Researcher: The target is the ABM domain-containing protein from Rhodobacterales, and the binder is a nanobody. Residues are numbered sequentially along each chain as shown.
Target sequence: MAQMMNCIKFKPKAGSHDALYKAIAIYLRDYPLPETVRLSAHDIGDGEHALIGFWGDLEDLADVLSNRIDNRFSDVIKPFVTPYPSGDEFQSFSGPGIDYNAFLESDD
Starting nanobody, the first baseline: QVQLVETGGGLVQAGGSLRLSCATSGFESEYYVMGWYRQAPGKERELVASISNEGRTKYADSVKGRFTISRDNAKNTISLEMNSLKPDDTAVYYCNIIDIARFDPLNWGQGTQVTVSS

Predicted complex (target, then binder):
């Protein structure tokens, strides 16, 4: 059951697709995630890709990031992406899950 | 931009106490964990204590019962009360914020030196 979603998006440089995803795969092998975490990568158009993940809760995601505080994801992908105008190698958003089916039971 | 400033370090005798403070500015996230880390010479930086936006705390085993992390939401500051200090607690102490929306930790500040003499 996913309790926290995180999505990052980034702009791979032309010609860098295979190198980028090899670097990501190596990073995730070297800094493994809990088996309950689900990640997938997607081409979302307009030169952007997205990596979306579902996490047990905020503390689980924060624990993973805390253990990588000197081995940042942005540094791993930096050679292979065009930064956004902000200077960031990726943009990110997160939020807790909403169980919309719970609203079917509100009139009991 | 988010900025972090650590203060409160110093020289103290074993058994003594110190209170560290971390002032944050420019931080506007609803989902985060704030933490204190330390790095002794020749060693990797380690998590000492953390506190989430909902107030959940975690501590390294080596400091449980001796250190207390707390947060003042009105001032966006976090503090680390360190009691019963040992020479092994000697390190540079850093605060950091993990903003879940950013997915990466912030850049480190300068840190504050804590030295515990025997």
């Amino acid at each position: 059951m996913a309790q926290m979603m995180n999505c990052i998006k980034f702009k791979p440089k032309a010609g860098s697709h295979d190198a980028l995803y090899k670097a990501i795969a190596i990073y995730l092998r070297d800094y493994p995630l809990p088996e309950t975490v689900r990640l997938s990568a997607h081409d979302i158009g307009d030169g952007e890709h997205a990596l979306i993940g579902f996490w047990g809760d905020l503390e689980d995601l924060a624990d993973v990031l805390s253990n990588r505080i000197d081995n940042r994801f942005s540094d791993v992908i930096k050679p292979f992406v065009t930064p956004y105008p902000s200077g960031d190698e990726f943009q990110s958003f997160s939020g807790p899950g909403i169980d919309y089916n719970a609203f079917l039971e509100s009139d009991d | 931009q988010v900025q972090l400033v650590e203060t409160g370090g110093g020289l103290v005798q074993a058994g003594g106490s110190l209170r560290l403070s971390c002032a944050t500015s420019g931080f506007e996230s609803e989902y985060y964990v704030m933490g204190w880390y330390r790095q002794a010479p020749g060693k990797e930086r380690e998590l000492v204590a953390s506190i989430s936006n909902e107030g959940r705390t975690k501590y390294a085993d080596s400091v449980k019962g001796r250190f207390t992390i707390s947060r003042d939401n009105a001032k966006n500051t976090i503090s680390l009360e360190m009691n019963s200090l040992k020479p092994d607690d000697t390190a540079v102490y850093y605060c950091n914020i993990i903003d879940i929306a950013r997915f990466d930790p912030l850049n480190w500040g300068q840190g504050t030196q804590v030295t515990v003499s025997s």
All the structures and binding effects discussed here are computed; none has been measured. Step one is R102K, in CDR3. What does it do?

Modeller: It ranks higher than the baseline, so Lys102 is carried forward. The contacts don't explain why. Arg102 only grazes target Phe90 and Ser92, and Lys102 touches just Ser92, also lightly. Elsewhere, binder Ile100 gains a contact with target Leu65. The swap keeps the positive charge, so charge alone doesn't account for the gain.

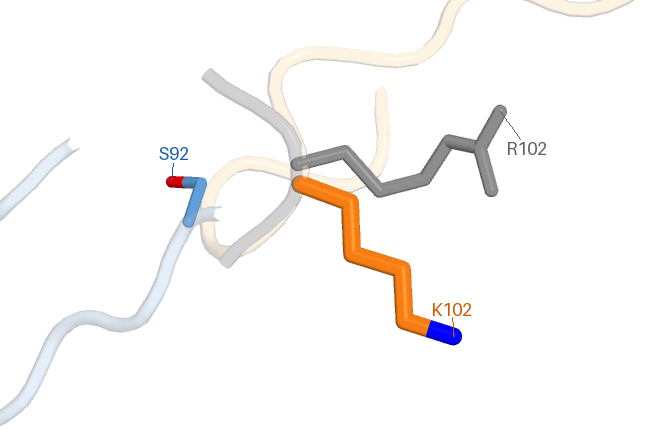
Close-up of R102K near target Ser92, with the old side chain in gray, the new one in orange and the target in blue. Dashes in these pictures mark polar contacts in a single prediction; the text goes by what most predictions agree on, which may be fewer bonds.

Researcher: Now a pair, Y31L + E54G. Tyr31 in CDR1 lies against target Leu58 and Pro96, and Glu54 in CDR2 sits near target Glu59, which has the same negative charge. How does the pair fare?

Modeller: It is predicted to be badly damaging, and the baseline stays as it is. The model finds no reliable placement for either new residue, so there are no new contacts to compare. Leucine lacks tyrosine's aromatic ring, which may weaken the cover over Leu58 and Pro96. Glycine removes a like charge, yet the pair still falls far behind. Nothing here separates the two swaps.

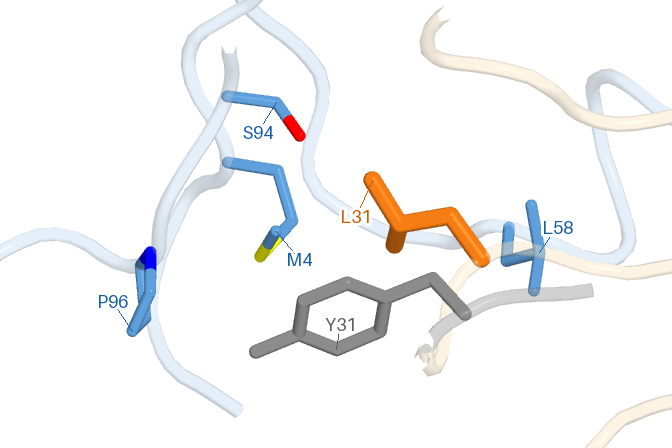
Close-up of Y31L, with target residues Met4, Leu58, Ser94 and Pro96.

Researcher: Next, K58W + F103T. Lys58 in CDR2 forms a salt bridge with target Asp63. Phe103 in CDR3 lies among target Asn6, Ile8, Leu61, Leu65 and Phe90. What happens when both change?

Modeller: The pair ranks far lower, and neither swap is kept. Again the variant has no dependable pose. Tryptophan has no positive charge to offer Asp63, and threonine is much smaller and more polar than the phenylalanine it replaces. Either loss could plausibly hurt, but the step can't divide the blame.

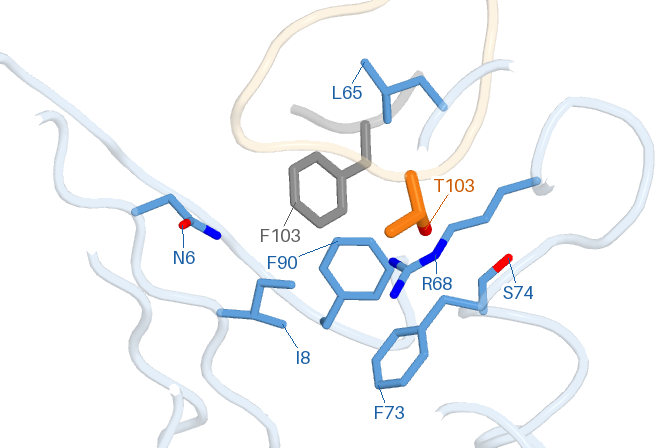
Close-up of F103T, with target residues Asn6, Ile8, Leu65, Arg68, Phe73, Ser74 and Phe90.

Researcher: P105Q is a single swap in CDR3. Pro105 rests against target Ile69 and Arg72. Does glutamine do the job?

Modeller: Not on this baseline: it is predicted to bind more weakly, and Pro105 stays. Gln105 makes only slight contact with Arg72 and Phe90. Binder Arg45 loses its salt bridge with target Asp70, and Ile100 loses Leu65. There are gains too: Phe103 reaches target Phe73, and Asp104's side chain hydrogen-bonds to the backbone of Phe73 and Ser74. The lost contacts may outweigh those gains, though a contact list can't prove it.

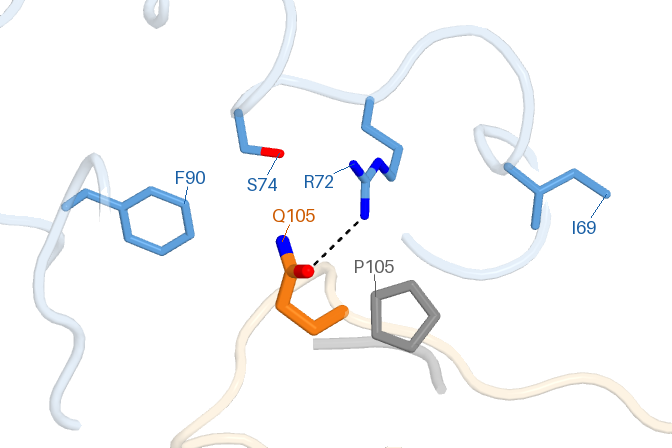
Close-up of P105Q, with target residues Ile69, Arg72, Ser74 and Phe90.

Researcher: Back to Tyr31, this time with Ser52 of CDR2, which hydrogen-bonds to target Glu59. The step is Y31I + S52Y. What is the result?

Modeller: It ranks lower, so both original residues remain. Ile31 loses Leu58 and only skims Ser94, Gly95 and Pro96. Tyr52 gives up the hydrogen bond to Glu59 but lies against Leu58, Glu59 and Ala62. Elsewhere, Phe103 gains Phe73, Asp104's side chain gains the backbone of Ser74, and binder Trp108 hydrogen-bonds to Asp70. The weaker contact at position 31 may matter, as isoleucine has no aromatic ring, but the swaps were made together.

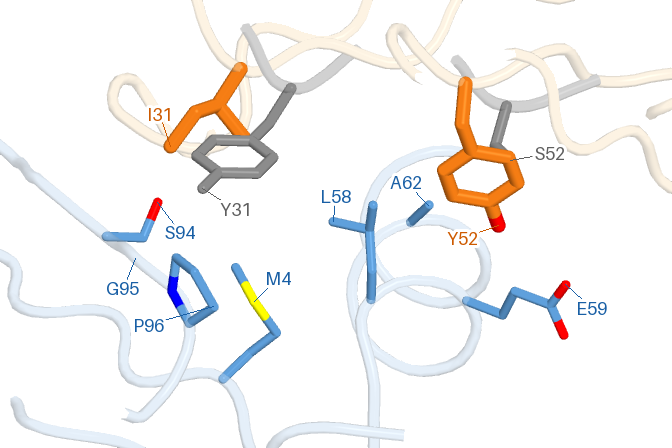
Close-up of Y31I + S52Y, with target residues Met4, Leu58, Glu59, Ala62, Ser94, Gly95 and Pro96.

Researcher: What about L106S, near the end of CDR3? In this baseline Leu106 has no steady contact with the target.

Modeller: L106S is predicted to be damaging, and Leu106 stays. The contacts give a mixed account. Ser106 gains a hydrogen bond from its backbone to target Arg72, Phe103 gains Phe73, and Asp104's side chain picks up the backbone of Phe73 and Ser74. Against that, Tyr31 loses Leu58, Ile100 loses Leu65 and Phe103 loses Asn6. Serine is smaller and more polar than leucine, which may suit this spot less well.

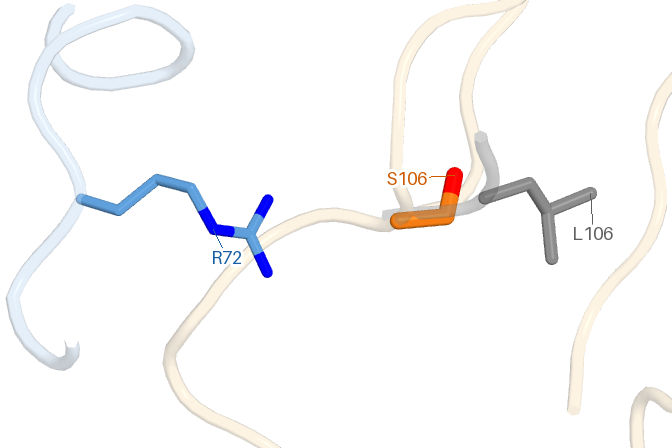
Close-up of L106S, with target residue Arg72.

Researcher: Ile100 in CDR3 sits against target Leu58, Leu61, Ala62 and Leu65. The step is E54A + I100W, which also takes the negative charge away from Glu59. Is the larger aromatic side chain accepted?

Modeller: The pair is predicted to bind far more weakly, and the baseline is unchanged. The model can't place Ala54 or Trp100 with confidence. Tryptophan is greasy, as the surrounding residues are, but much bulkier than isoleucine, so a poor fit is a reasonable guess. E54A was never tried alone, so its share is unknown.

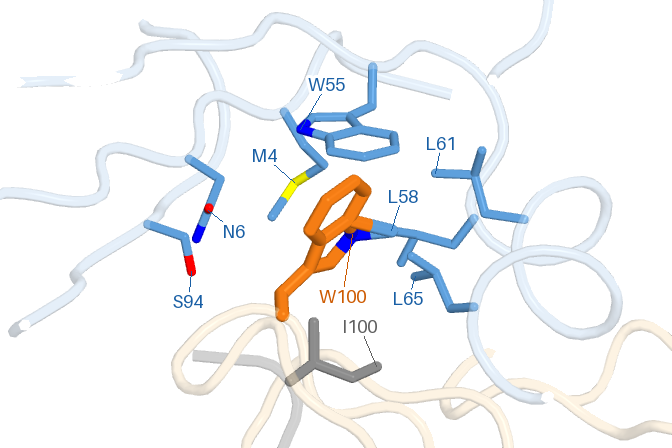
Close-up of I100W, with target residues Met4, Asn6, Trp55, Leu58, Leu61, Leu65 and Ser94.

Researcher: Then I100F + K102R: a smaller aromatic at position 100, and arginine back at 102, where lysine lightly touches Ser92. How does that rank?

Modeller: Lower than the baseline, so Ile100 and Lys102 both stay. Some of the drop is expected from K102R, which simply reverses the first step. Whether Phe100 adds to it isn't isolated, and neither new residue has a trustworthy position. Phenylalanine is still larger than isoleucine, so size may again be a problem.

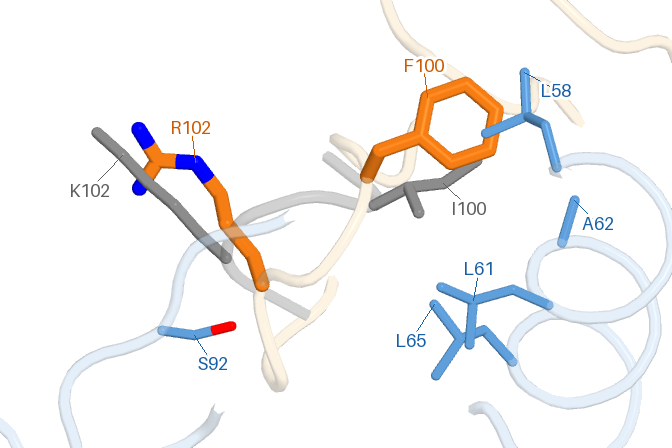
Close-up of I100F + K102R, with the variant laid onto the earlier design's pose, showing target residues Leu58, Leu61, Ala62, Leu65 and Ser92.

Researcher: P105Q comes up again, now joined by a swap in CDR2: S52T + P105Q. Ser52 hydrogen-bonds to Glu59. Does the company change the outcome?

Modeller: Yes, the pair is predicted to be advantageous, and Thr52 and Gln105 join the baseline. Thr52 keeps the hydrogen bond to Glu59 and also rests against it, while Gln105 now lies on Phe90. Val33 gains Ser66, Phe103 gains Phe73, and Asp104's backbone bonds to Arg72. The costs are Arg45's salt bridge with Asp70, Ile100's contact with Leu65 and Phe103's with Leu61. P105Q alone ranked lower on the same baseline, so S52T appears to help when Gln105 is present. Threonine's extra bulk, with its hydroxyl retained, may be why. S52T alone is untested.

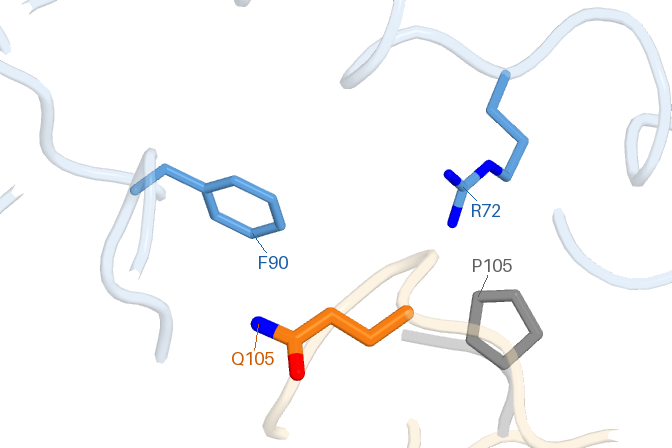
Close-up of P105Q, with the old binder laid onto the new pose, showing target residues Arg72 and Phe90.

Researcher: On that baseline, consider N53V + I100K. Asn53 in CDR2 lightly touches target Leu58. Ile100 contacts Leu58, Leu61 and Ala62, and its backbone hydrogen-bonds to Ser94. What does the model say?

Modeller: It ranks the pair far lower, and both swaps are dropped. Neither new side chain settles into a reliable position. Lysine would bring a positive charge among greasy leucines, a likely source of trouble. N53V may contribute as well, and this step can't tell.

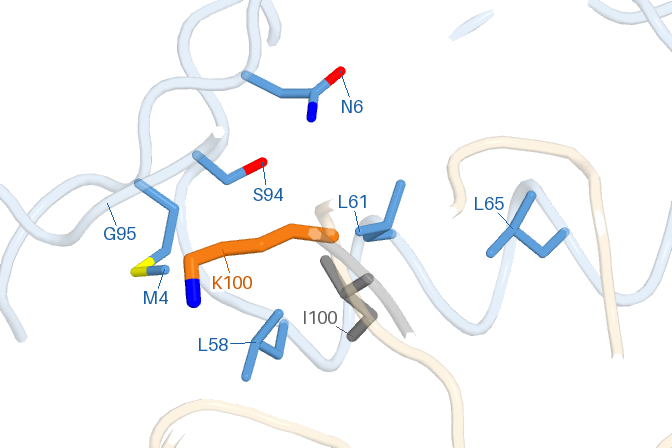
Close-up of I100K, with target residues Met4, Asn6, Leu58, Leu61, Leu65, Ser94 and Gly95.

Researcher: N53L + K102I puts greasy side chains at two positions with only light contacts: Asn53 near Leu58, and Lys102 near Phe90 and Ser92. Is that tolerated?

Modeller: No, it is predicted to be strongly damaging, and Asn53 and Lys102 remain. With no dependable pose for the variant, and so little contact beforehand, the contacts don't explain so large a drop. Perhaps these spots favor polar side chains, but the swaps aren't separated.

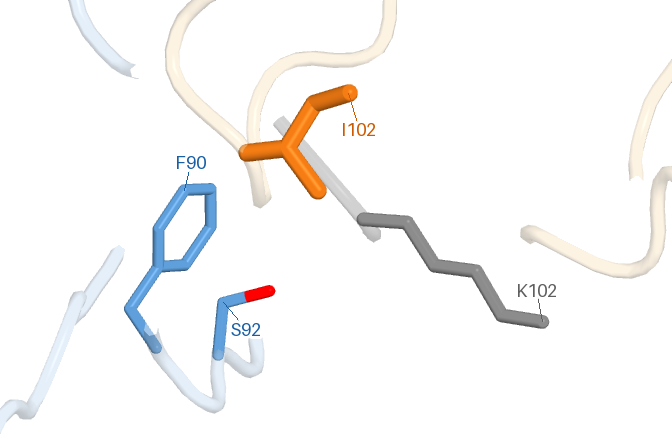
Close-up of K102I, with target residues Phe90 and Ser92.

Researcher: Now K102R + L106A. In the current baseline, Leu106 does lie against target Ile69 and Arg72. What follows?

Modeller: The pair is predicted to bind far more weakly, and the baseline holds. Arg102 rests on Phe90, but Ala106 has no steady contact, perhaps because alanine is too small to replace leucine. Tyr31 also loses Pro96, and the backbone hydrogen bonds from Ile100 to Ser94 and from Ala101 to Ser92 disappear. Some contacts appear: Arg45 with Asp70, Ile100 with Trp55, and Gln105's side chain with the backbone of Ile69. The two swaps share the result.

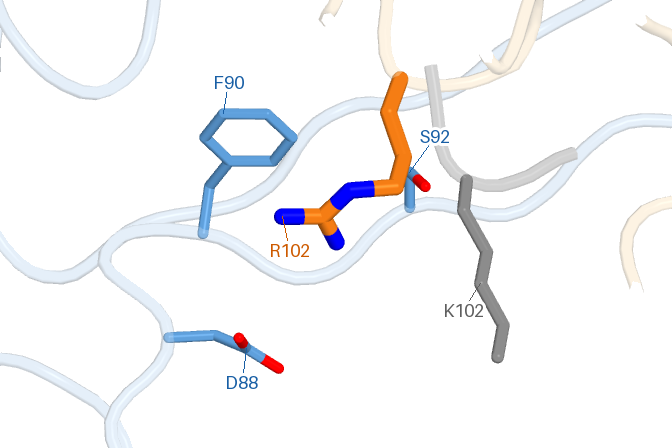
Close-up of K102R, with target residues Asp88, Phe90 and Ser92.

Researcher: K58R is a single swap that keeps the positive charge facing Asp63. Are the two side chains interchangeable?

Modeller: Not by this prediction: K58R ranks far lower, and Lys58 stays. Charge can't be the explanation, since both residues carry a positive one. Arginine is larger, and the site may have little room for it, but the variant has no reliable pose to check that against.

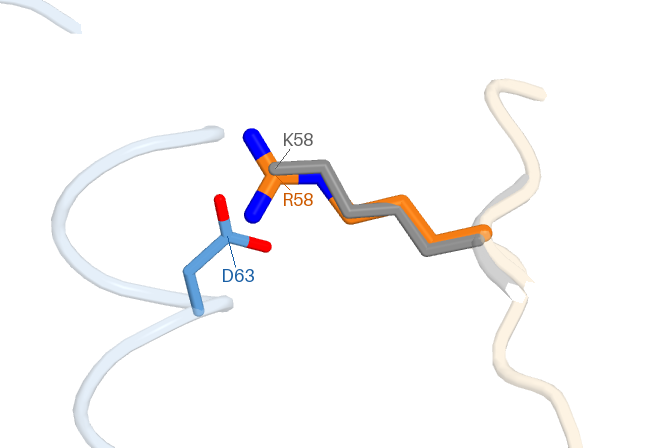
Close-up of K58R, with the variant laid onto the earlier design's pose, showing target residue Asp63.

Researcher: D104W changes a CDR3 residue with many polar contacts. Asp104's side chain hydrogen-bonds to Ser74 and to the backbone of Phe73 and Ser74, its backbone bonds to Arg72, and it lies against Arg72 and Ser74. What does tryptophan do there?

Modeller: It is predicted to be severely damaging, so Asp104 is retained. Trp104 has no steady contact with the target at all. Nearby, Glu54 loses Leu58, Phe103 loses Phe73 and Leu106 loses Arg72, while Asn96 gains only Ile69. A bulky, uncharged ring probably can't stand in for a small acid in this polar setting.

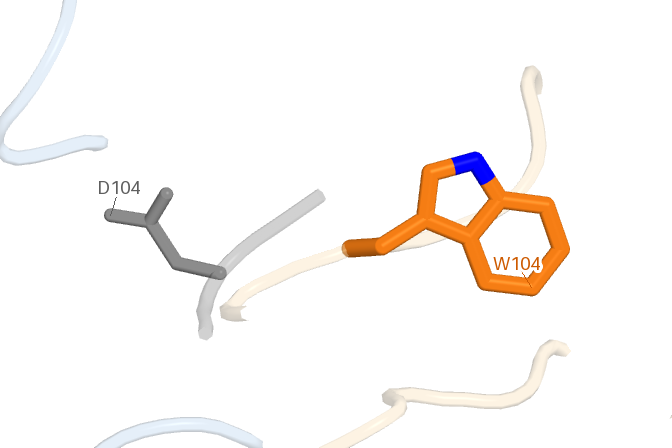
Close-up of D104W, with the old binder laid onto the new pose and no target residue near enough to be drawn.

Researcher: K58R + A101S pairs a swap already seen with a new one. Ala101 in CDR3 makes backbone hydrogen bonds to target Ser92 and Phe93. Where does the pair land?

Modeller: Far below the baseline, which doesn't change. K58R alone already ranks far lower, so the pair says little about A101S. Neither new residue is placed with confidence.

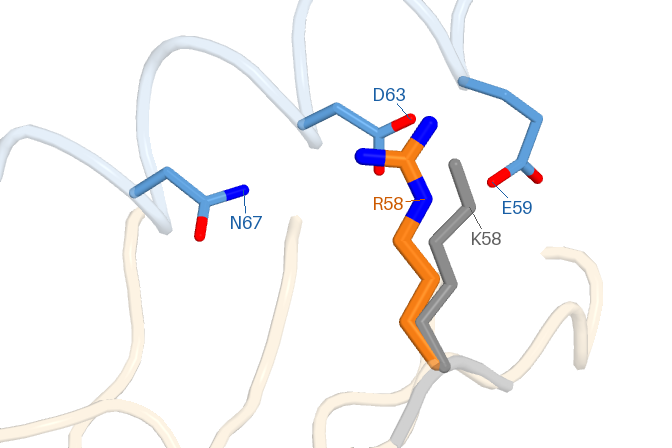
Close-up of K58R, with the variant laid onto the earlier design's pose, showing target residues Glu59, Asp63 and Asn67.

Researcher: R56K + I100V makes two conservative swaps. Arg56 in CDR2 forms a salt bridge with Glu59, and Ile100 is in its greasy surroundings. Are they mild in effect?

Modeller: No, the pair ranks far lower, and both originals stay. Lys56 still rests on Glu59 but loses the salt bridge. Val100 keeps Leu58, Leu61 and its backbone bond to Ser94 but no longer reaches Ala62, probably because valine is smaller. Either loss might matter, and the step doesn't say which dominates.

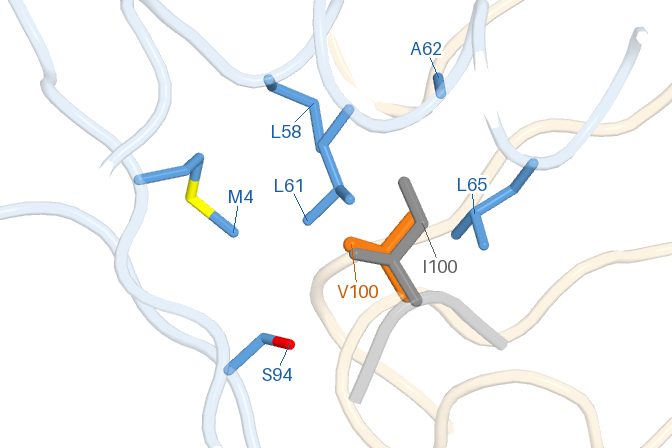
Close-up of I100V, with target residues Met4, Leu58, Leu61, Ala62, Leu65 and Ser94.

Researcher: N53K + I98S returns to Asn53 and adds Ile98, a CDR3 residue resting on target Leu65 and Ser66. What is predicted?

Modeller: A much weaker binder, so neither swap is kept. No trustworthy pose comes out for the variant. Serine is smaller and polar, so it would probably cover Leu65 poorly. The part played by N53K remains open.

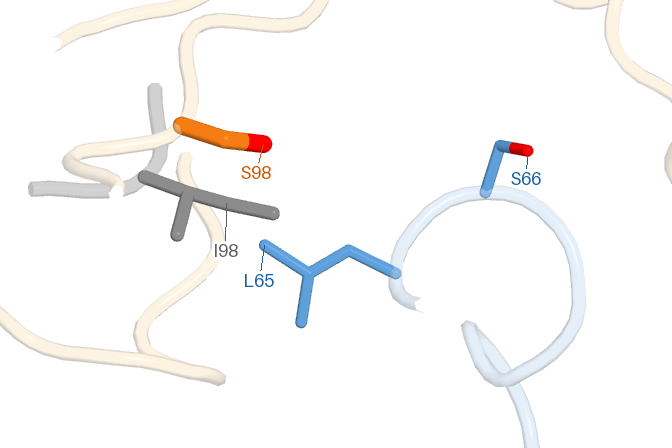
Close-up of I98S, with target residues Leu65 and Ser66.

Researcher: A101S on its own should show what that swap does without K58R. Does it?

Modeller: It does: A101S alone is predicted to be highly damaging, and Ala101 stays. Each half of the earlier pair is therefore harmful by itself in the model. The reason is less clear, because Ala101's listed bonds come from its backbone, which serine also has. The added hydroxyl may be unwelcome in a tight spot, but the pose is too uncertain to show it.

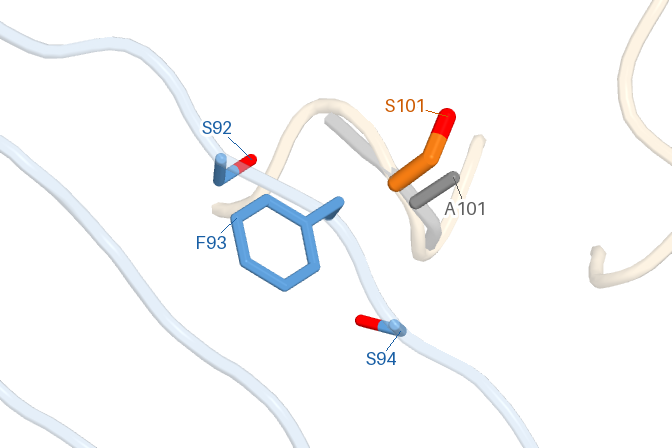
Close-up of A101S, with target residues Ser92, Phe93 and Ser94.

Researcher: E54T + L106I touches two familiar positions. Glu54 lies against Leu58 with its charge near Glu59, and Leu106 contacts Ile69 and Arg72. How does this pair compare?

Modeller: It ranks higher, and Thr54 and Ile106 enter the baseline. Thr54 hydrogen-bonds to Glu59 where there had been two like charges, a plausible source of the gain. Ile106 keeps both of leucine's contacts, and Thr52 gains Leu58. The credit can't be divided, and earlier pairs that removed Glu54's charge ranked far lower, so losing the charge isn't enough by itself.

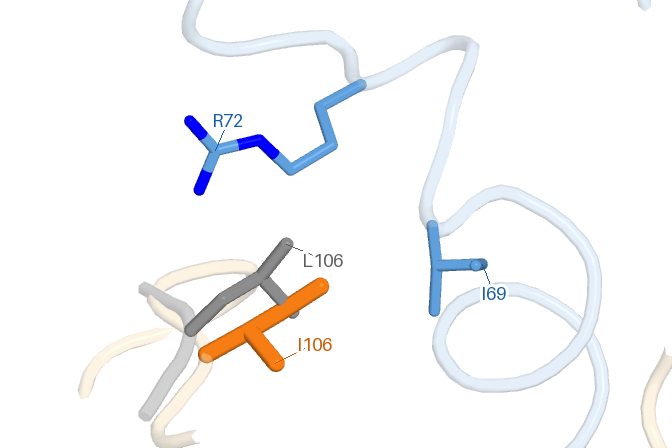
Close-up of L106I, with target residues Ile69 and Arg72.

Researcher: Which design stands as the overall best, and how does it compare with the start?

Modeller: This last baseline does. It carries R102K + S52T + P105Q + E54T + L106I and ranks far higher than the starting nanobody, with moderate confidence in its modelled interface.
Final nanobody: QVQLVETGGGLVQAGGSLRLSCATSGFESEYYVMGWYRQAPGKERELVASITNTGRTKYADSVKGRFTISRDNAKNTISLEMNSLKPDDTAVYYCNIIDIAKFDQINWGQGTQVTVSS

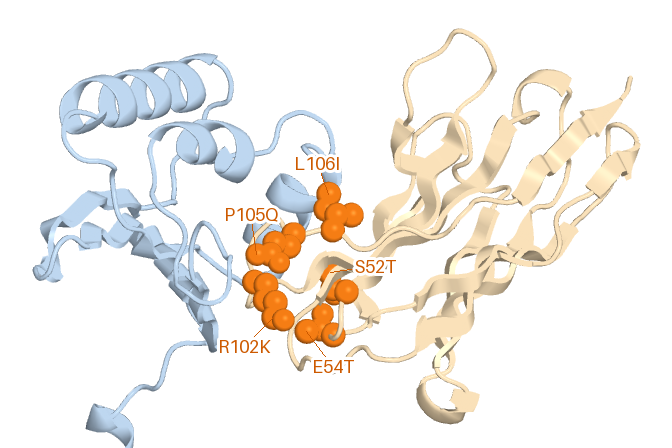
The whole final complex, with the target in pale blue, the binder in pale orange and the side chains that differ from the start as orange spheres.

Researcher: So what does this target want from a binder?

Modeller: The predictions favor a greasy center with charged and polar contacts around it. At position 100, isoleucine sits against Leu58, Leu61 and Ala62. Valine, phenylalanine, tryptophan and lysine all came in pairs that ranked lower, which hints at a need for a greasy side chain of just that size. Phe103, among Ile8, Leu65, Phe73 and Phe90, and Ile98, on Leu65 and Ser66, look like greasy anchors too, though each was tested only alongside another swap. Tyr31 covers Leu58 and Pro96, and both pairs that replaced it ranked lower.

Researcher: And the charged and polar positions?

Modeller: The firmest lessons come from single swaps. Keep lysine at 58, facing Asp63, since even arginine is predicted to be damaging. Keep aspartate at 104 for Phe73 and Ser74, and alanine at 101, beside Ser92. Arg56 faces the acidic Glu59 and Asp63, and is best left alone, though lysine there was tried only in a pair. Lysine is favored over arginine at 102.

Researcher: Where is there room to change?

Modeller: Around Glu59, threonine at 52 and 54 is favored in the combinations tried. Glutamine at 105 helps only alongside Thr52, as far as these steps show. Position 106 seems to want a greasy, branched side chain against Ile69 and Arg72: serine ranks lower, and alanine does so in a pair. Asn53 is an open question, because each of its replacements came with another swap. Above all, avoid putting charge or extra bulk into the greasy center, and don't assume that a similar side chain will be tolerated.